Scientist: The target is the arsenate reductase ArsC from Desulfoferrobacter suflitae: MEKLKILFLCTGNSCRSQMAEGWTRHLKTDLIEPYSAGVEPHGIDPRAVKAMAEVGIDISQHRSKDVSEVEQIDFDYVVTVCDRAHESCPFFPAKTKVMHVGFDDPPRLAAGSSSEEEIMAHYRRVRDEIRTFVEKLPSVLSDE

The starting design is a 94-residue minibinder: SRERRRLFREFRRIRREYEEEFERAEDEGELREIIDDLFRGFYDLFRSNEDGREFLDQLYDYYRDNPGDLRRFFRIMSAWMFLYFRLYFSDFLQ

This is the structural model for those sequences.
């Protein structure tokens, strides 16, 4: 059986979608071939790299990519991870091949923080919320 | 399917024409006209498809709200439309 090809999509492809790709490759190796991209990529977030390394997942060689770099891949599903309450991010209408699972943006949450410890706490919380979602893949994608 | 692949090739041909025109544009006014023309073309393509029109509205809002690099926007929009066609285009031609 071929692996499912899943694209994780956020605005910058610097944090949340990279975390989702990393978790998916680690936890769903036999079932899913994960990808990630953004609509306005601006480089991988070093704090995302650090947060993932703390749980044994190395995303330091990942690149922030825009959607055009992955457009030739025939994805089975697209999962958008943008927080629509705080971001202007194009979304597909809800359909069987597209799921929206909004996550807080760690850099935005960290903007009011006074220490690196507080900043990293935001990254770790979102990292772990993304893990919880990834654990439900792929079966959650076939639900309405 | 053969129908989806044919429509996909047709979309790529149209996109390439606009990319070539966009590359030759001399100023921001011309770039905006090309983007506006592309949106009109895709709105016409999705004339009877509510989901497609909703998707285009979201892209148009992004365009309006993000007045940055027009060449970067064109590439993002083009790629996003391409992904949308790959996922759903055959469903919208009935």
């Amino acid at each position: 059986m071929e692996k499912l090809k899943i694209l994780f999509l956020c605005t910058g492809n610097s944090c949340r979608s990279q975390m989702a790709e990393g978790w998916t490759r680690h936890l769903k190796t036999d079932l899913i071939e994960p990808y990630s991209a953004g609509v306005e990529p601006h480089g991988i977030d070093p704090r995302a790299v650090k947060a993932m390394a703390e749980v044994g997942i190395d995303i330091s060689q990942h690149r922030s990519k825009d959607v055009s770099e992955v457009e030739q891949i025939d994805f089975d599903y697209v999962v958008t991870v943008c927080d629509r309450a705080h971001e202007s991010c194009p979304f597909f209408p809800a359909k069987t091949k597209v799921m929206h699972v909004g996550f807080d943006d760690p850099p935005r949450l960290a903007a009011g923080s006074s220490s690196e410890e507080e900043i990293m706490a935001h990254y770790r919380r979102v990292r772990d919320e993304i893990r919880t979602f990834v654990e439900k893949l792929p079966s959650v994608l076939s639900d309405e | 399917s053969r129908e989806r692949r044919r429509l996909f090739r047709e979309f790529r041909r149209i996109r390439r024409e606009y990319e070539e025109e966009f590359e030759r544009a001399e100023d921001e006014g011309e770039l905006r006209e090309i983007i506006d023309d592309l949106f009109r073309g895709f709105y016409d393509l999705f004339r009877s498809n509510e989901d497609g029109r909703e998707f285009l509205d979201q892209l148009y809002d992004y365009y309006r709200d993000n007045p940055g690099d027009l060449r970067r926007f064109f590439r993002i929009m083009s790629a996003w439309m391409f992904l949308y066609f790959r996922l759903y285009f055959s469903d919208f031609l009935q």

How does it sit?

Colleague: Mostly on its third and fourth helices. Binder Trp80 lies against target Leu9, Val39, Val67, Pro90 and Phe92, while binder Phe55 and Gln58 meet the target loop around Phe91. Salt bridges reach target Asp66, Glu71 and Lys95. All structures and outcomes here are computed, with no experiment behind them.

Scientist: Each step builds on the running best. Does Ile76Phe weaken binding?

Colleague: No, predicted binding is about the same. The ring keeps the contact with target Val39 and also reaches Pro90, to no clear benefit, so the binder keeps Ile76.

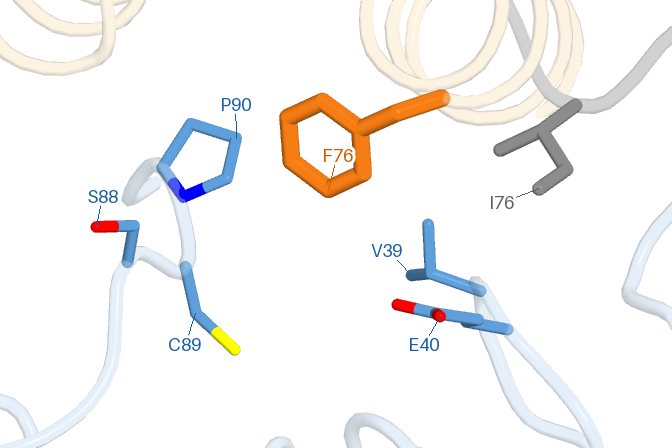
Ile76Phe near target Val39 and Pro90, with the old side chain gray, the new one orange and target residues blue. Throughout, dashed lines are the polar contacts of just the one model drawn; the text counts only contacts that most of the models share.

Scientist: Is Ala79Arg/Phe82Leu/Arg86Lys neutral?

Colleague: No, it is predicted to help, and becomes the running best. Binder Arg79 makes a salt bridge to target Asp66, which alanine cannot. Binder Lys86 pairs with target Asp74 and hydrogen-bonds to the backbone of Glu71, a residue that binder position 82 still touches. The new charge pairs plausibly help, but the pose also shifts and no swap can take sole credit.

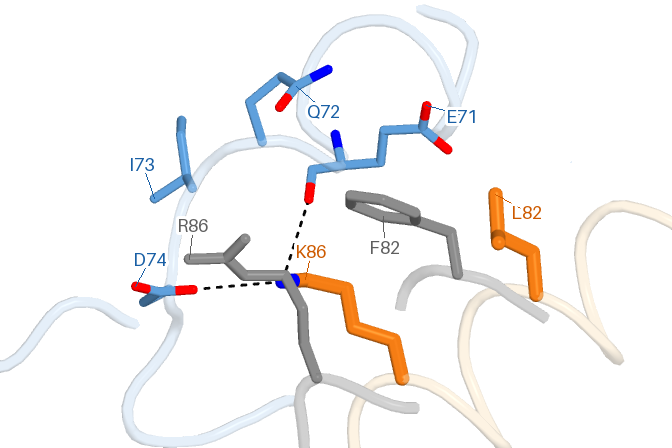
Arg86Lys and Phe82Leu near target Glu71 and Asp74.

Scientist: Is the Arg72Tyr variant tighter or looser than the running best?

Colleague: Looser, as modelled. Tyrosine hydrogen-bonds to the backbone of target Ser88 but gives up the salt bridge to Glu40, apparently a poor trade.

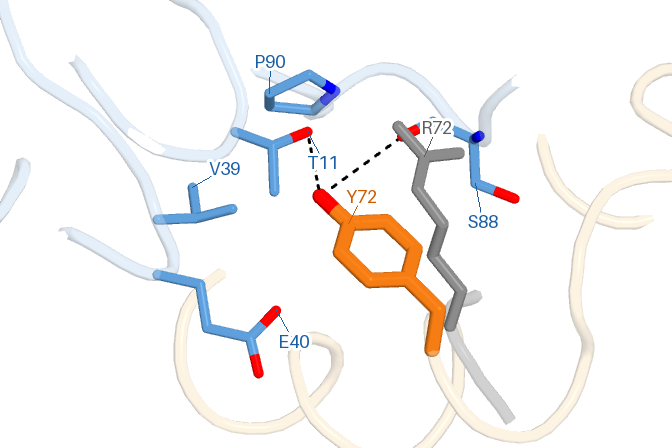
Arg72Tyr near target Glu40 and Ser88, with the old binder laid onto the new pose.

Scientist: Is the binder improved by Glu54Arg/Arg79Tyr?

Colleague: It appears not; the prediction is far worse, with no reliable placement. In the running best, Glu54 touches target Phe91 and Pro93, and binder Arg79 pairs with target Asp66. Losing that pair may contribute, but either swap could be responsible.

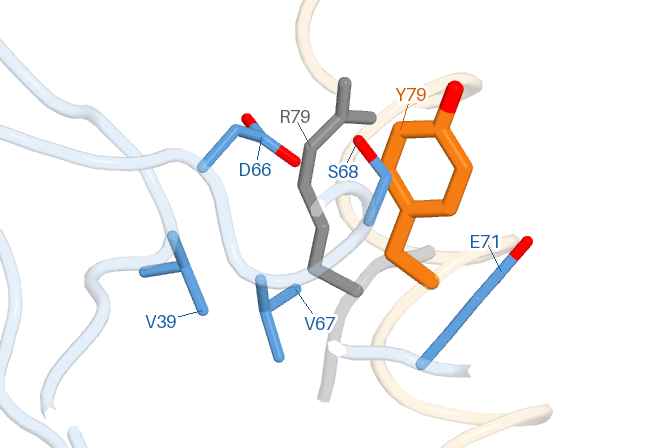
Arg79Tyr near target Val39, Asp66 and Val67.

Scientist: Does Gln58Lys make it a weaker binder?

Colleague: Yes, it is predicted to be weaker. Lysine still touches target Phe91 but loses the hydrogen bond to its backbone and the contact with Pro90. Binder Phe55 and Trp80 also lose some packing, so the glutamine amide probably helps seat the helix.

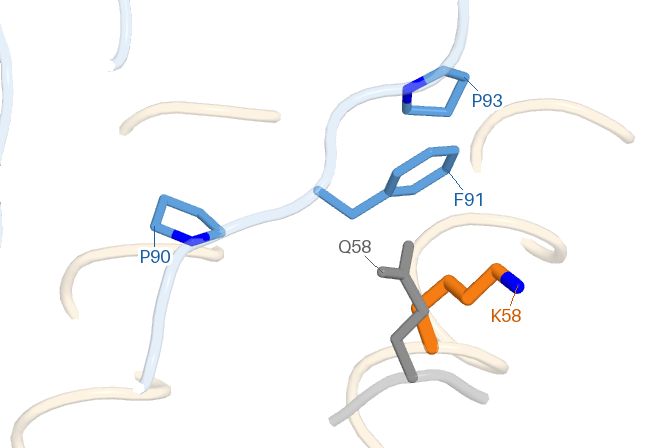
Gln58Lys near target Pro90 and Phe91.

Scientist: Is Arg72His neutral for binding?

Colleague: No, it is expected to hurt. Histidine, mostly uncharged at neutral pH, offers target Glu40 a hydrogen bond in place of a salt bridge. As with tyrosine, this suggests that positive charge matters here.

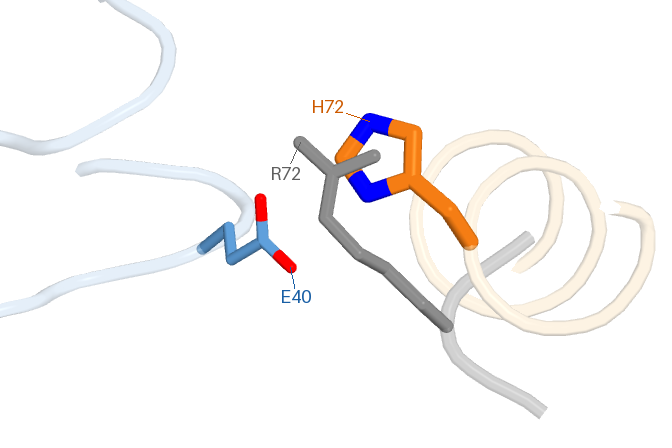
Arg72His beside target Glu40.

Scientist: Does Leu83Ile give a tighter or a looser binder?

Colleague: Tighter in the prediction, and it is carried forward. Isoleucine keeps target Phe92 and exchanges Val78 for Leu9 and Val67. Branching closer to the backbone seems to fit this hydrophobic patch better.

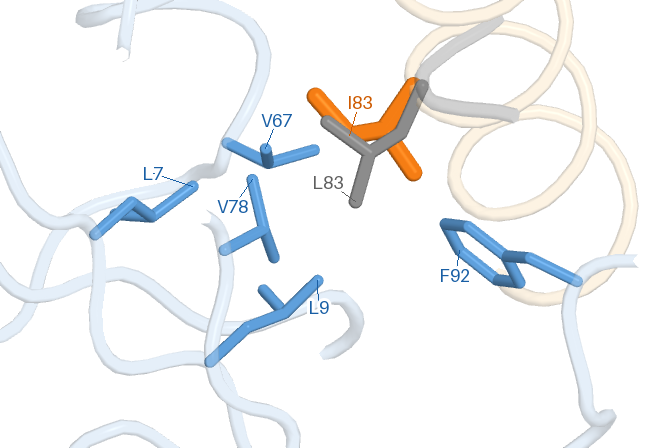
Leu83Ile among target Leu9, Val67, Val78 and Phe92.

Scientist: Does Arg79Gly/Lys86Arg improve it?

Colleague: Apparently not; computed binding worsens. Glycine loses the salt bridge to target Asp66 and only grazes Val39 and Val67. Binder Arg86 preserves the pairing with target Asp74, which makes glycine the likelier cause, though the step doesn't separate them.

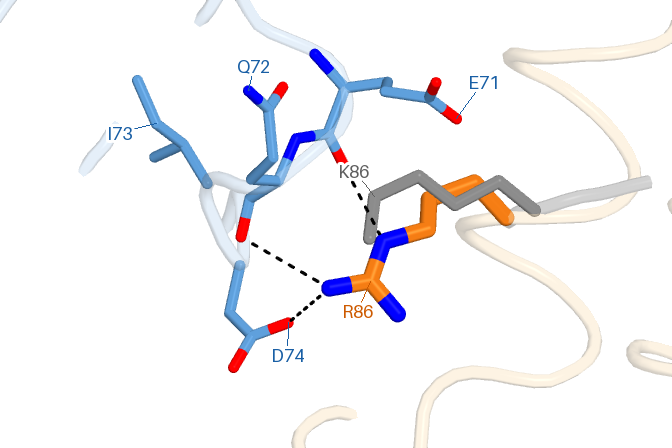
Lys86Arg near target Glu71, Gln72 and Asp74.

Scientist: Is binding weakened by Tyr88Asp?

Colleague: Yes, it is predicted to be far weaker, and no trustworthy complex emerges. The tyrosine rests against target Lys95. Aspartate might in principle pair with that lysine, but the ring's packing may matter more.

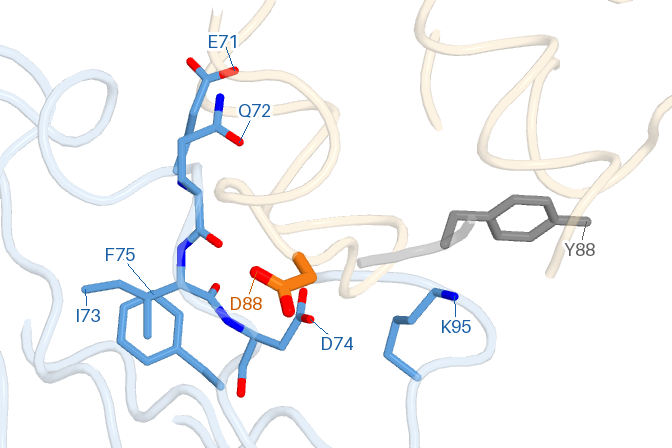
Tyr88Asp laid onto the earlier pose, near target Asp74 and Lys95.

Scientist: Is Leu59Arg/Arg79Lys/Leu82Pro a neutral change?

Colleague: No, it is modelled as highly detrimental, leaving the placement uncertain. Binder Leu59 ordinarily touches target Pro90, and binder Leu82 touches target Ser68 and Glu71. Charge at a nonpolar contact, proline within a helix, or a shorter reach toward target Asp66 could each contribute.

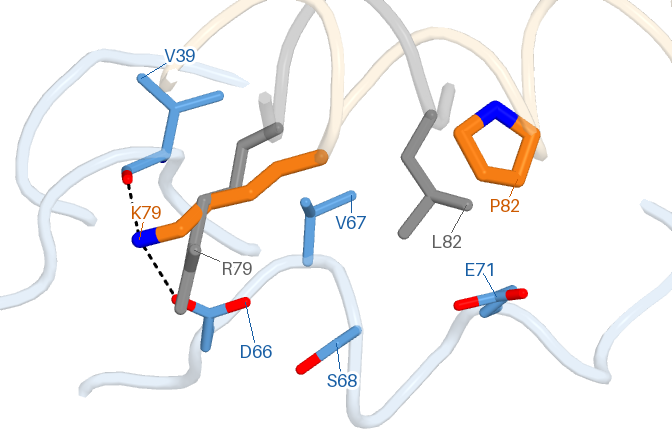
Arg79Lys and Leu82Pro near target Asp66, Ser68 and Glu71.

Scientist: Relative to the running best, is Leu87Thr tighter or looser?

Colleague: Far looser by prediction, with no dependable pose. The leucine lies against target Val78, and the smaller, more polar threonine may fail to replace that contact in this particular design.

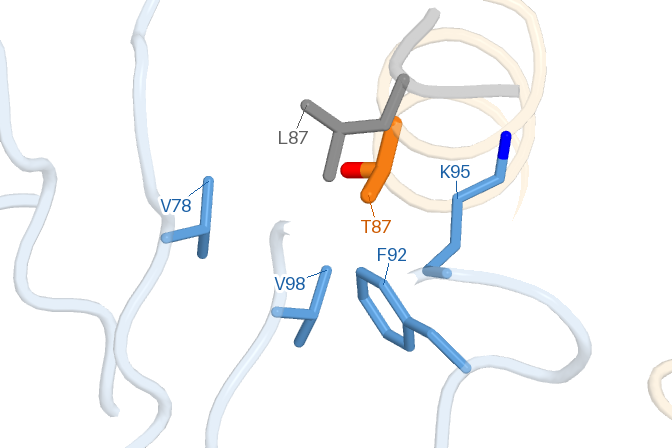
Leu87Thr laid onto the earlier pose, near target Val78 and Phe92.

Scientist: Is Phe55Ile/Lys86Tyr/Phe92Trp an improvement?

Colleague: It seems not; predicted binding declines. Binder Ile55 keeps the contacts with target Pro90, Phe92 and Pro93, and the binder's own position 92 has no stable contact either way. Binder Tyr86 loses the salt bridge to target Asp74, a plausible but unisolated cause.

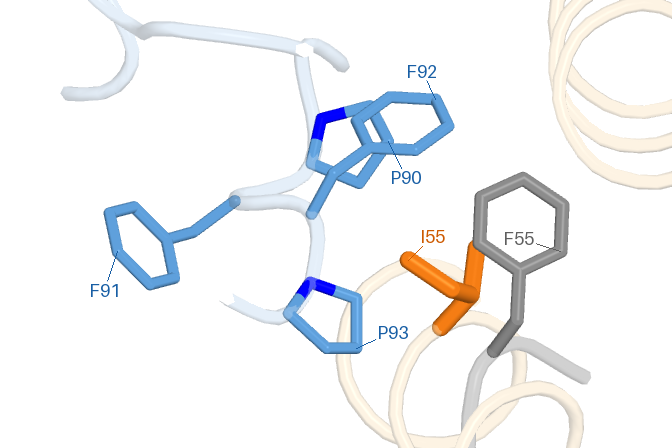
Phe55Ile near target Pro90, Phe92 and Pro93.

Scientist: Does Asp51Ser/Phe55Trp weaken it?

Colleague: Yes, in the model. Aspartate lies against target Pro93 and Ala94, whereas serine just brushes Pro93. Tryptophan gains a hydrogen bond to the backbone of target Phe91 but leaves Pro90. The lost packing may outweigh that bond.

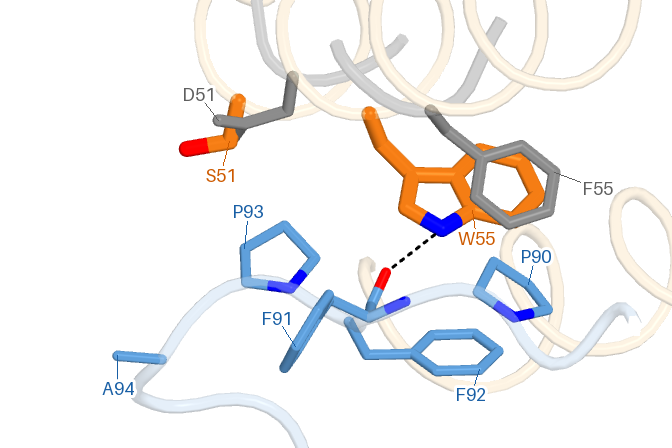
Phe55Trp and Asp51Ser along target Pro90 to Ala94.

Scientist: Is Tyr62Gln/Arg72Lys/Leu87Thr neutral?

Colleague: No, it is predicted to be beneficial, and all three are kept. Binder Gln62 loses tyrosine's hydrogen bond to the backbone of target Cys89, while binder Lys72 preserves the bridge to target Glu40. Binder Thr87 touches target Thr96, Lys97 and Val98 as well as Val78, with a hydrogen bond between its backbone and that of Lys97. Since Leu87Thr alone fares so badly, its effect evidently depends on the accompanying swaps; the contacts don't show how.

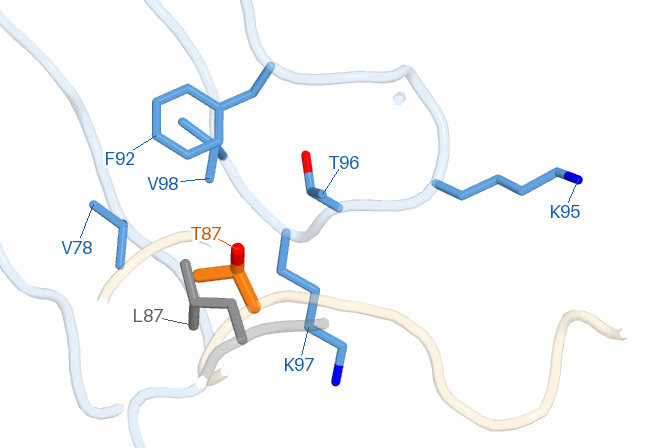
Leu87Thr near target Val78, Thr96, Lys97 and Val98.

Scientist: Is the Ile76Arg/Arg79Gly variant tighter or looser?

Colleague: Tighter, as computed, and it becomes the running best. Binder Arg76 turns a simple contact with target Glu40 into a salt bridge and also lies against Val39. Glycine again gives up target Asp66, but this time binder Leu59, Gln62 and Ile83 gain contacts with target Pro90, Ser88 and Val78, respectively. Together these gains may compensate.

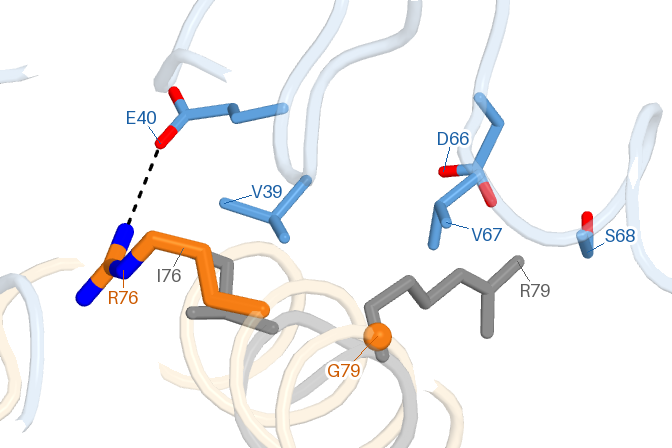
Arg79Gly and Ile76Arg near target Val39, Glu40 and Asp66.

Scientist: Is the binder improved by Asn49Glu?

Colleague: It appears not; predicted binding is much worse, without a credible docked arrangement. Binder Asn49 sits in a loop with no lasting hold on the target, so contacts don't explain this. It may help shape the binder's turn.

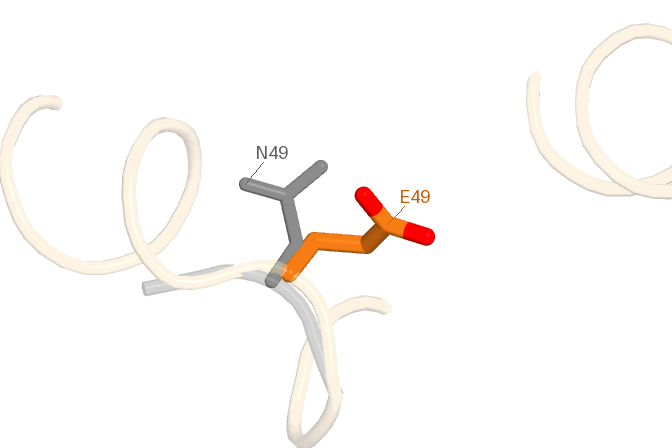
Asn49Glu laid onto the earlier pose, with no target residue close enough to draw.

Scientist: Which design comes out best?

Colleague: The one carrying Tyr62Gln/Arg72Lys/Ile76Arg/Ala79Gly/Phe82Leu/Leu83Ile/Arg86Lys/Leu87Thr. Its predicted interface is confident and far better than the starting one. Its sequence is: SRERRRLFREFRRIRREYEEEFERAEDEGELREIIDDLFRGFYDLFRSNEDGREFLDQLYDQYRDNPGDLRKFFRRMSGWMLIYFKTYFSDFLQ

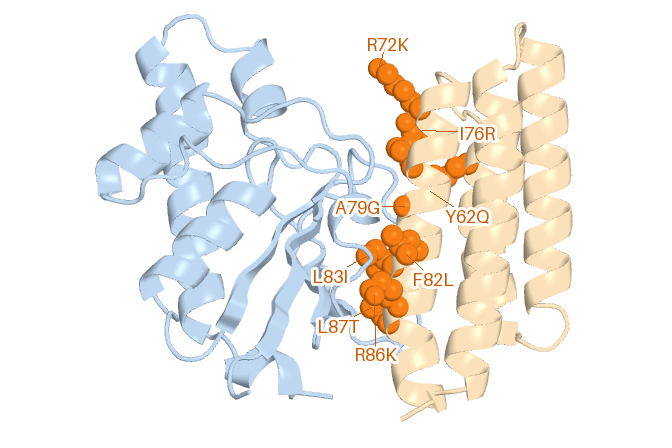
The final complex, with the target pale blue, the binder pale orange and side chains that differ from the start as orange spheres.

Scientist: So what does this target want from a binder?

Colleague: The predictions favor a hydrophobic center, with binder Trp80 and Ile83 over target Leu9 and Phe92, and binder Phe55 and Leu59 against target Pro90. Beside it, they favor glutamine at binder position 58, bonded to the backbone of target Phe91. Around the edge they favor positive side chains: binder Lys72 and Arg76 for target Glu40, and binder Lys86 for target Asp74.

They disfavor removing the charge at binder position 72, lysine at 58, aspartate at 88 and glutamate at 49, and proline within the fourth helix is suspect. Binder Thr87 and Gly79 each appear in both better and worse variants, so they are best judged together with the swaps that accompany them.